# Reading a Nanobody Interface on a DUF3572 Domain-Containing Protein

## The starting interface

The target is a DUF3572 domain-containing protein, and the sequence here may be one domain of it. The binder is a nanobody, a single antibody domain that usually grips its target with three loops: CDR1, CDR2 and CDR3. Structures and outcomes alike are computed, since each effect on binding is a prediction made by scoring a modelled interface, not a measurement. Whether any of these designs really binds is unknown.

Target sequence: MPFSADRAEVLGLKALTWLAGNEELLPIFLGSSGASLSDLRDRVNDPEFLGAVLDFLLMDDSWVMAFCDHEGVPYPSLVEARATLPGGEQVHWT

Starting nanobody: QVQLVEYGGGSVQAGGYLRLSCVASGSDGEVLLFGWYRQAPGKERELVASITNGGATDYADSVKGRFTISRDNAKNTVYLQMNSLKPEDTAVYYCAAPVLSDRIREYWGQGTQVTVSS

This is the structural model for those sequences.
Amino acid sequence: MPFSADRAEVLGLKALTWLAGNEELLPIFLGSSGASLSDLRDRVNDPEFLGAVLDFLLMDDSWVMAFCDHEGVPYPSLVEARATLPGGEQVHWT
Amino acid sequence: QVQLVEYGGGSVQAGGYLRLSCVASGSDGEVLLFGWYRQAPGKERELVASITNGGATDYADSVKGRFTISRDNAKNTVYLQMNSLKPEDTAVYYCAAPVLSDRIREYWGQGTQVTVSS
């Protein structure tokens, strides 16, 4: 069954909030993405921004696992959420 | 500071229903979404349902079709309608919400017990 757009939006927002409270990862995200601290507040409802947050977490399996364990959701959920949000059809698998 | 308080827990027979509510008070920021979580003895905490300000929802597969999350923005309250309850739904249910002000902070309620007897 396809991952719904609603579910993807919810998980994207949860990932943003988890990242915003992560003292180790937040600076890395801001540095690598070019985003500012104000973007975290101003773009919480922007699906492209939520997609960028998921792209960041998906760079490292341990970050995905930490987020999913925190939220109590299955590990594949982030990949599925990313594929559903704008720009997600470009996800590559080998 | 934000306080979250859960109401509506209790004991019911299998096949019954309960309605939980979670009231948020004292906010000086924007509640970004509400989540219902549950934890049964000896098990990991799991997400049950979430709802955003825009009304987007997510449900755990184990409750989809039986539970409905909703919110009343005027009352800063989120609800969880729990139908067709099973003994496996027995757990402490928690309400949680990330709140945006000068930063994002996650607040949790103290939990309410739901017990479903066969």

Residues are numbered sequentially along each chain, not by an antibody scheme.

In the model, the nanobody lies mainly across target helices. From CDR1, L32 and L33 pack on the target's L13, and L33 also reaches K14. From CDR2, S50 hydrogen-bonds to K14, T52 packs on V10, A56 packs on D6, and D58 forms a salt bridge with R7. From CDR3, P98 packs on T17, L100 on R41, and I104 on T17 and A20, while E106 hydrogen-bonds to H70. The framework helps too: Y37 hydrogen-bonds to K14 and E71, and L47 packs on K14 and V73.

Each change below is made to the template, the best design so far.

## The end of CDR3

What happens at the end of CDR3 with E106→L? The change is predicted to be harmful, so the template stays as it is. E106 hydrogen-bonds to the target's H70, although it also sits near E71, which carries the same negative charge. L106 relieves that clash of charges but makes no steady contact with the target. Probably the lost hydrogen bond matters more, since leucine's side chain cannot form one.

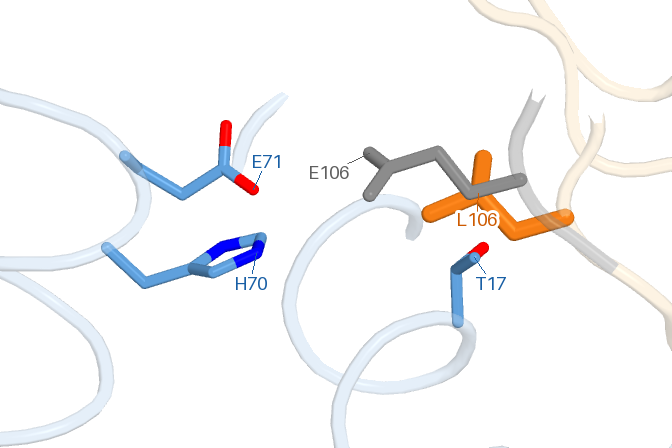
E106→L beside the target's T17, H70 and E71, with the old side chain in gray, the new one in orange and the target in blue. The close-ups each come from a single predicted structure, whose polar contacts are dashed; the text goes by what most predictions agree on, which may be fewer bonds.

## CDR1 and CDR2 along the helix

Can CDR1 take L32→E/L33→M, one residue turning acidic and its neighbour staying nonpolar? The pair is predicted to be harmful, and the template is kept. Both leucines pack on the target's L13, and L33 also touches K14. The model gives no reliable placement for the altered pair, so its new contacts can't be read. Nor can the harm be assigned to either change alone.

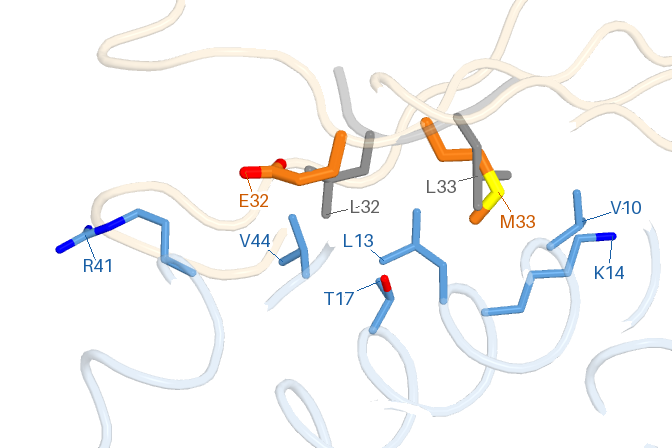
L32→E and L33→M near the target's L13, K14, V44 and neighbouring residues.

What about L32→I/D58→S, which reshapes a nonpolar side chain in CDR1 and removes a charge in CDR2? Together they are predicted to be very harmful, and the template again stays put. In the template, D58 packs on the target's R7 and V10 and forms a salt bridge with R7. Serine has no charge to offer R7, which may be part of the cost. The variant's pose is unreliable, though, and the two changes are not separated.

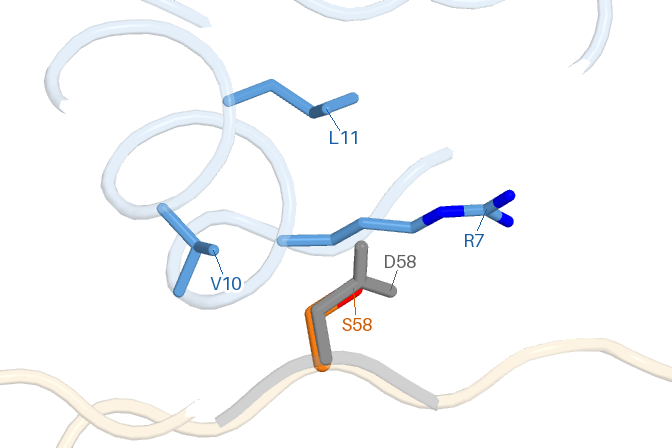
D58→S near the target's R7, V10 and L11, with the variant laid onto the earlier design's pose.

Would a larger, aromatic side chain suit CDR2, as in T52→Y? It is predicted to be harmful, so T52 remains. Threonine packs on the target's V10 in the template. Tyrosine is much bulkier and may not fit the same space, but without a trustworthy pose for the variant that is only a guess.

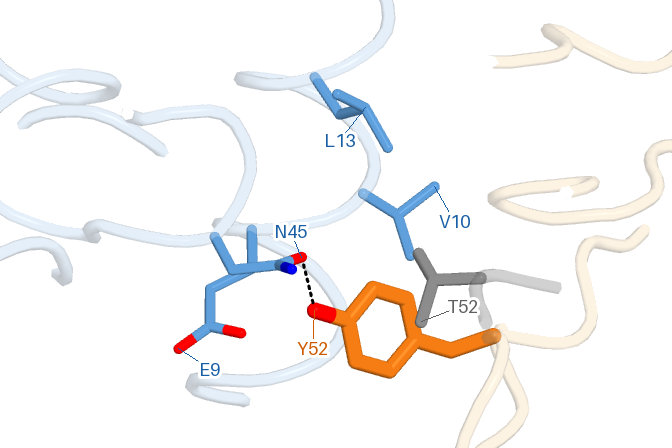
T52→Y near the target's E9, V10, L13 and N45.

Back in CDR1, how does L32→D fare on its own? This single change is predicted to be harmful, and L32 stays in the template. The leucine packs on the target's L13. Aspartate is short and charged, so it probably gives up that nonpolar contact, although the modelled pose is too uncertain to show what replaces it.

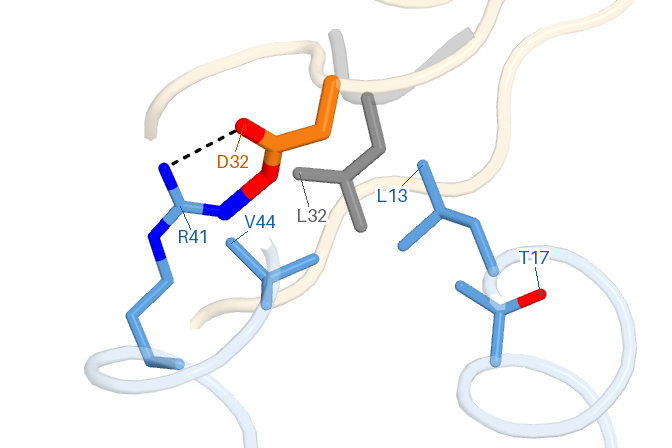
L32→D near the target's L13, T17, R41 and V44.

## The middle of CDR3

Near the start of CDR3, what does P98→G do, trading a rigid residue for the smallest one? It is predicted to be very helpful, and G98 joins the template. The contacts do not explain this: P98 packs on the target's T17, while G98 only grazes it. Glycine gives a backbone more freedom than proline does, so the loop may settle better, but that is an inference.

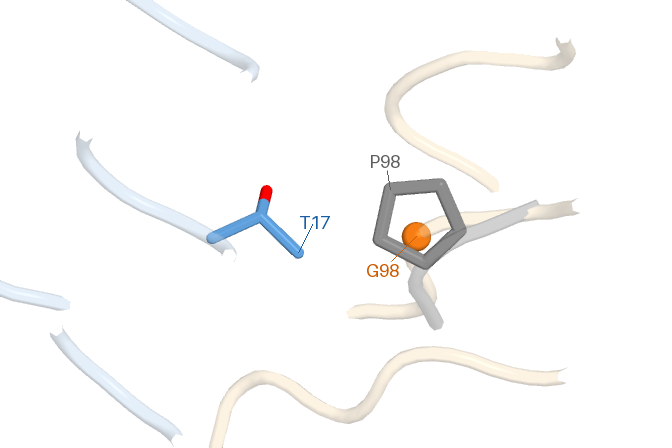
P98→G beside the target's T17.

With G98 in place, can CDR3 accept two leucines, I104→L/E106→L? The pair is predicted to be very harmful, and neither enters the template. I104 packs on the target's L16, T17 and A20; L104 keeps the first two but loses A20. E106 gives up its hydrogen bond to H70, and L106 makes only marginal contact with T17 and H70. The loss at 106 matches what E106→L does alone, but the share due to position 104 is unknown.

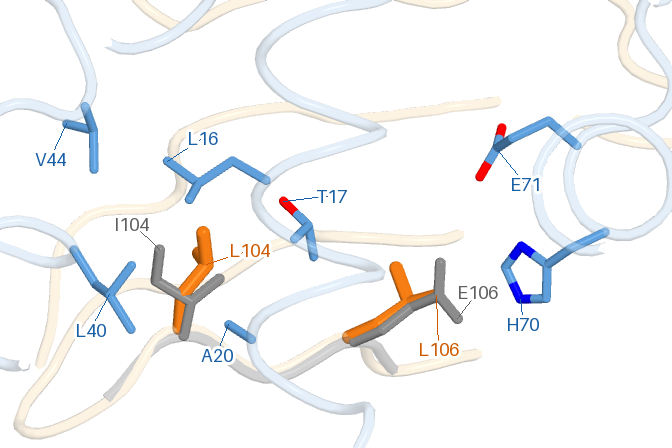
I104→L and E106→L near the target's T17, A20, H70, E71 and neighbouring residues.

## CDR1 and its partners

What if CDR1 gains a positive charge while CDR3 changes only modestly, in L32→K/S101→T? The pair is predicted to be helpful, and both changes are carried forward. L32 packs on the target's L13 and V44; K32 instead hydrogen-bonds to N45. Position 101 lies at the edge of R41 both before and after. Nearby, the binder's R103 now packs on L40 and I104 on L13, while T52 loses its contact with L13. The new polar contact at N45 may help, but the pair is never split, so the credit remains shared.

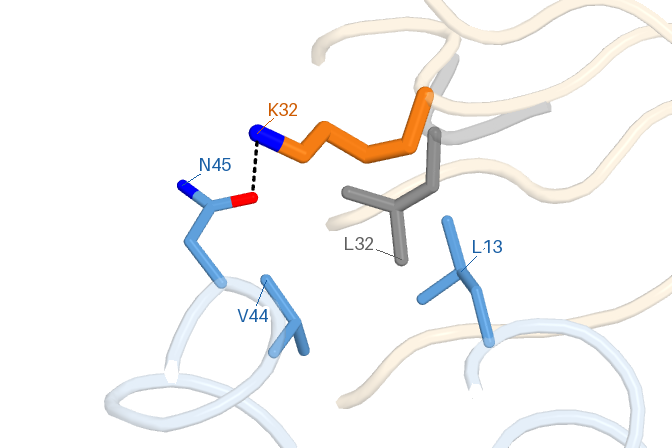
L32→K near the target's L13, V44 and N45.

Now that position 32 is lysine, how does K32→F/A56→K compare, with an aromatic ring in CDR1 and a new charge in CDR2? Together they are predicted to be harmful, so K32 and A56 stay. F32 packs on the target's L13 but loses the hydrogen bond to N45. K56 keeps the contact with D6 and gains a salt bridge with E9, as opposite charges allow. That gain does not rescue the pair, and R103 also loses its contacts with A20 and L40. Which change does the damage is unresolved.

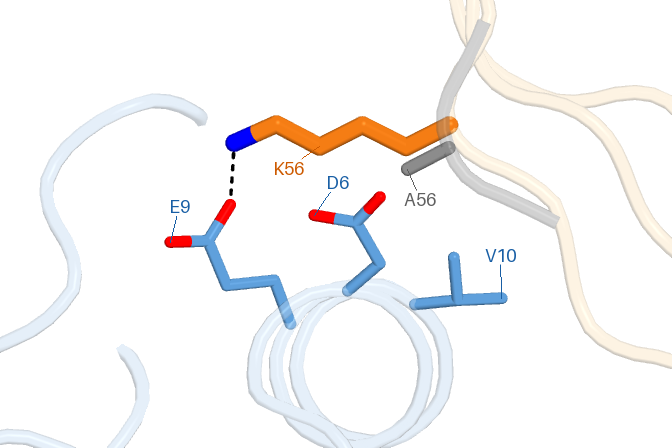
A56→K near the target's D6, E9 and V10.

Does position 32 need a side chain at all? K32→G puts the question directly, and it is predicted to be very harmful. The template keeps its lysine. G32 only brushes the target's L13 and no longer reaches N45, as expected of a residue with no side chain to extend. L100 gains a hydrogen bond from its backbone to R41, but R103 loses its packing on L40.

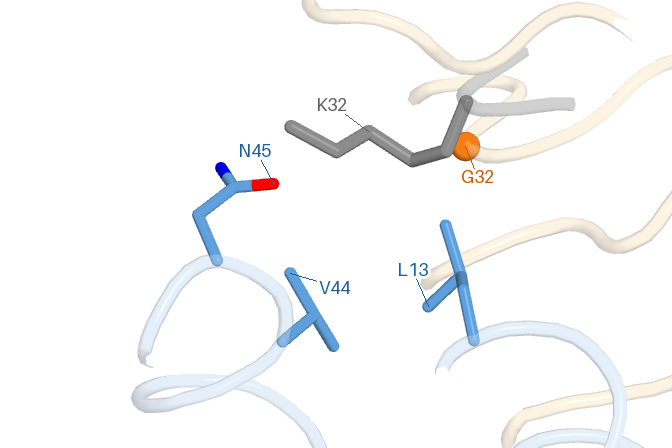
K32→G near the target's L13, V44 and N45.

Two positions along, F34 makes no steady contact with the target. Does F34→M matter, then? It is predicted to be helpful, and M34 enters the template. The contacts give no reason: M34 does not touch the target steadily either, and I104 even loses contacts with L13, L16 and L40. Any benefit would have to be indirect, and its source is unclear.

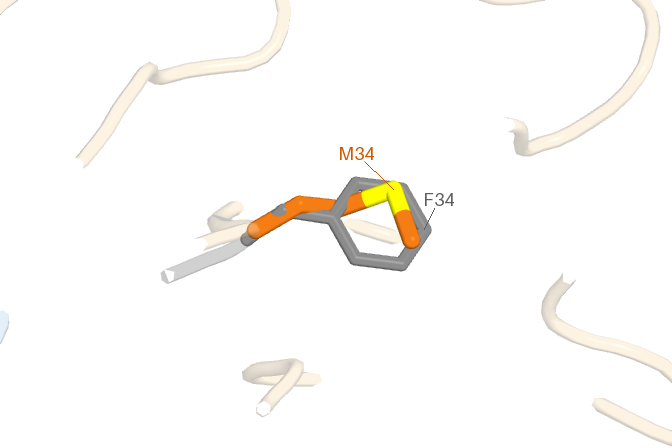
F34→M in CDR1, with no target residue close enough to be drawn.

Could two aromatic residues serve better, one in CDR1 and one in CDR3, as in K32→W/E106→Y? The pair is predicted to be very harmful, and the template is unchanged. K32 now both packs on the target's L13 and hydrogen-bonds to N45, while E106 still hydrogen-bonds to H70. Tryptophan and tyrosine carry neither of the charges they replace, but the variant's pose is unreliable and the two effects cannot be told apart.

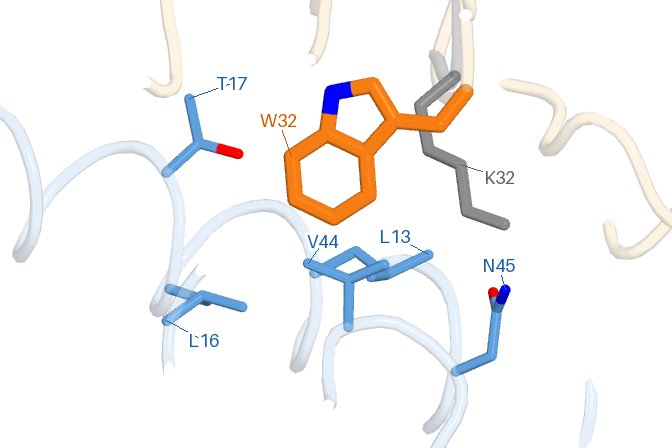
K32→W near the target's L13, V44, N45 and neighbouring residues.

## CDR3 and CDR1 side by side

In CDR3, L100 packs on the target's R41 and V44. Is L100→Y a fair exchange, adding a ring and a polar group? It is predicted to be very harmful, so L100 stays. Y100 hydrogen-bonds to T17 and still packs on V44, but its contact with R41 is gone. R103 also loses its hold on A20 and L40. The larger, more polar side chain may disturb its neighbours more than its new bond repays.

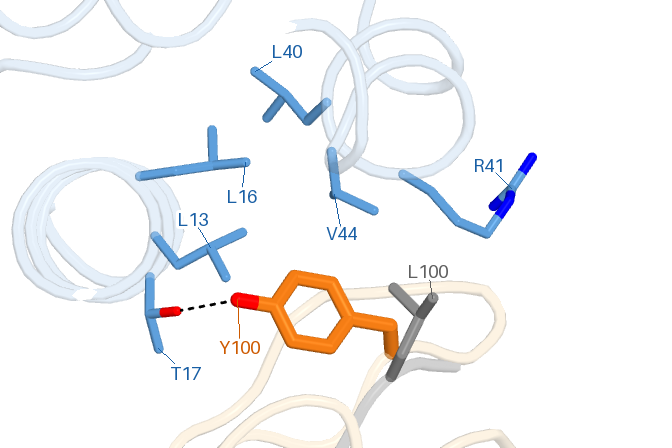
L100→Y near the target's T17, L40, R41, V44 and neighbouring residues.

Might tyrosine do better in CDR1, with K32→Y? This change, too, is predicted to be very harmful, and K32 remains. Y32 has contacts of its own, packing on the target's L13 and V44 and hydrogen-bonding to T17. What disappears is the bond to N45, along with Y37's hydrogen bond to K14 and R103's to the backbone of A20. New contacts at one position evidently don't guarantee a better predicted interface.

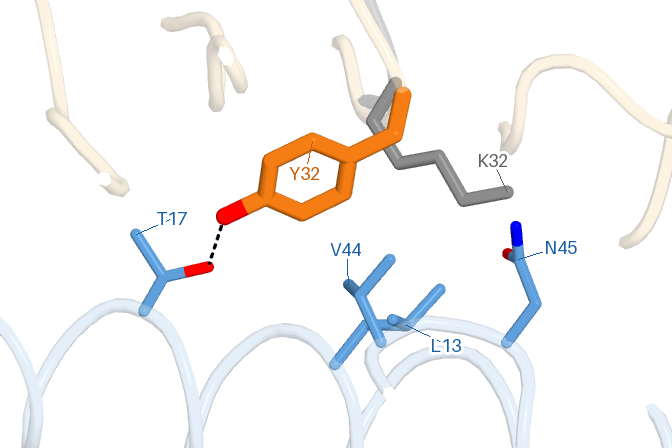
K32→Y near the target's L13, T17, V44 and N45.

## From CDR2 to CDR3

How does CDR2 respond to S50→N/D58→K, a modest polar swap beside a reversal of charge? The pair is predicted to be very harmful, and both original residues stay. S50 hydrogen-bonds to the target's K14, and D58 forms the salt bridge with R7. Lysine would bring a positive charge towards an arginine, a likely source of repulsion. The pose is not dependable, however, and the part played by S50→N is open.

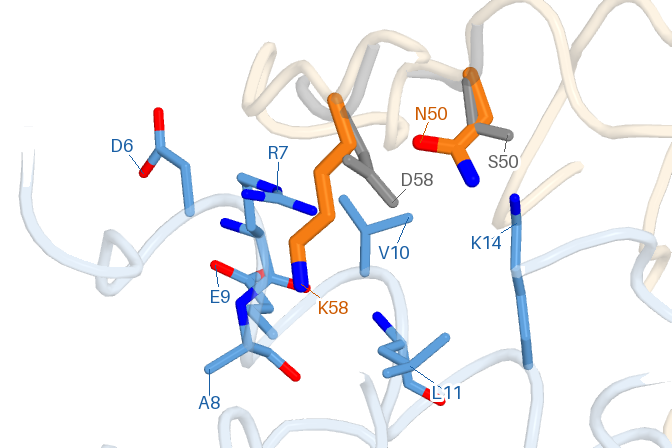
S50→N and D58→K near the target's R7, V10, K14 and neighbouring residues, with the variant laid onto the earlier design's pose.

What of L33→Q/L100→W, one change in CDR1 and one in CDR3? They are predicted to be very harmful together, and the template holds. Q33 still packs on the target's L13 and K14. W100 keeps R41, picks up L13 and loses V44. The whole pose shifts, and K32 loses its bond to N45 while R103 lets go of A20. Tryptophan's bulk could contribute, but the pair leaves the cause unsettled.

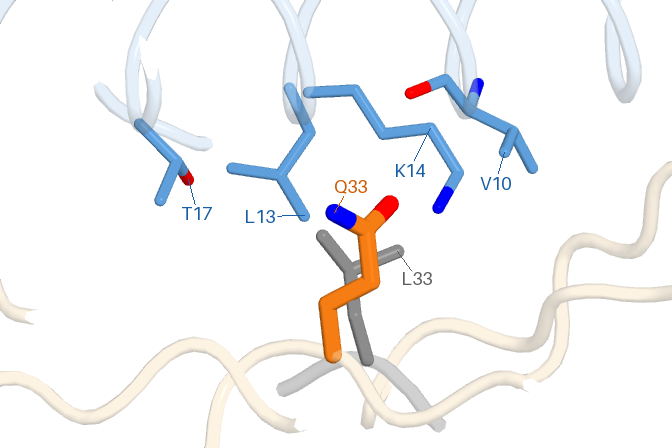
L33→Q near the target's V10, L13, K14 and T17.

Is D58→K tolerated when S50 is left alone? It is still predicted to be very harmful, so D58 stays. This isolates the charge reversal: losing the salt bridge with the target's R7, and placing like charges near each other, is a plausible reason. The variant's own pose remains too uncertain to confirm it.

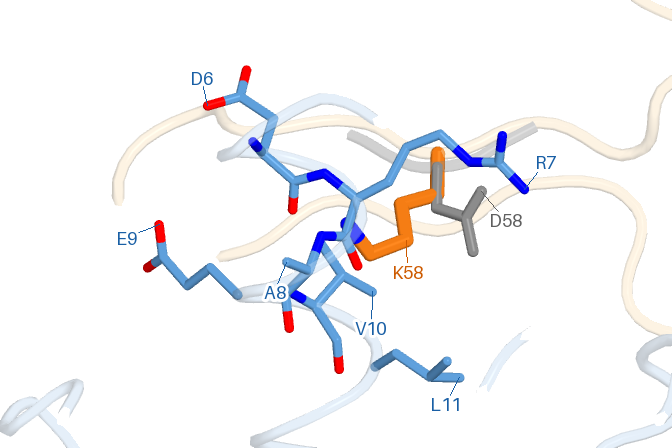
D58→K near the target's D6, R7, E9, V10 and neighbouring residues, with the variant laid onto the earlier design's pose.

Finally in CDR3, can a small polar residue replace a nonpolar one, as in I104→S? The prediction is again very harmful, and I104 is kept. It packs on the target's T17 and V44. S104 hydrogen-bonds to the backbone of T17 and packs on T17 and A20, but loses V44. The pose shifts, and K32's bond to N45 and Y37's to K14 both vanish. Serine offers less nonpolar surface, which may be why the arrangement does not hold.

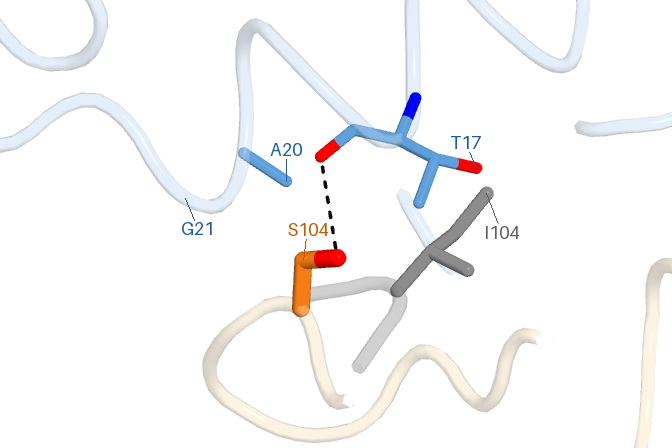
I104→S near the target's T17, A20 and G21, with the old binder laid onto the new pose.

The best design overall is therefore the template carrying L32→K, F34→M, P98→G and S101→T. Against the starting design, the four together are predicted to be very helpful, and the modelled interface is a confident one.

Best design: QVQLVEYGGGSVQAGGYLRLSCVASGSDGEVKLMGWYRQAPGKERELVASITNGGATDYADSVKGRFTISRDNAKNTVYLQMNSLKPEDTAVYYCAAGVLTDRIREYWGQGTQVTVSS

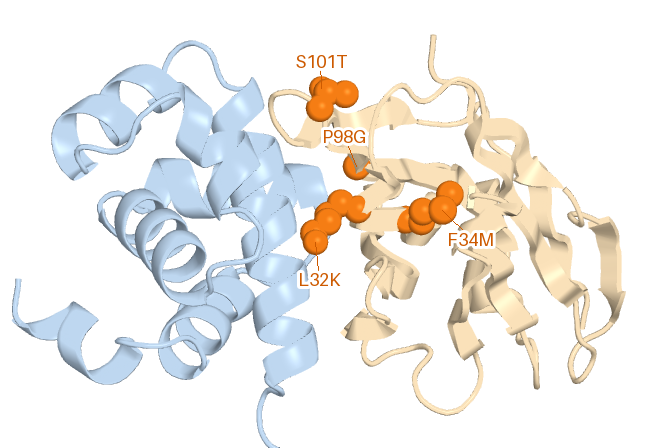
The whole complex, with the target in pale blue, the binder in pale orange and the side chains that differ from the start as orange spheres.

## What this target wants from a binder

The predictions favor an acid at position 58, facing the target's R7. Every design that replaces D58 is predicted to fare much worse, including the one where lysine is the only change. They also favor keeping E106, which hydrogen-bonds to H70 despite the nearby E71; leucine alone is harmful there, and tyrosine has been tried only alongside another change.

At position 32, the predictions favor lysine, which can pack on L13 and hydrogen-bond to N45. Its arrival came with S101→T, so its own gain is not isolated, but glycine and tyrosine each do much worse in its place. Aromatic residues there are best avoided.

In CDR3, medium-sized nonpolar side chains look best at 100 and 104, where L100 meets R41 and V44, and I104 meets T17 and V44. Tyrosine at 100 and serine at 104 both fail alone in the predictions, even though each gains a hydrogen bond. At 98, glycine is favored over proline, for reasons the contacts don't show, and the same is true of methionine over phenylalanine at 34.

In CDR2, a small residue at 52 is favored over tyrosine beside V10. S50, A56 and L33 make useful-looking contacts with K14, D6 and L13, but they have been changed only in combination, so their own importance remains uncertain. The broader lesson is to protect contacts that already work together: here, a new bond at one position often comes with losses at another.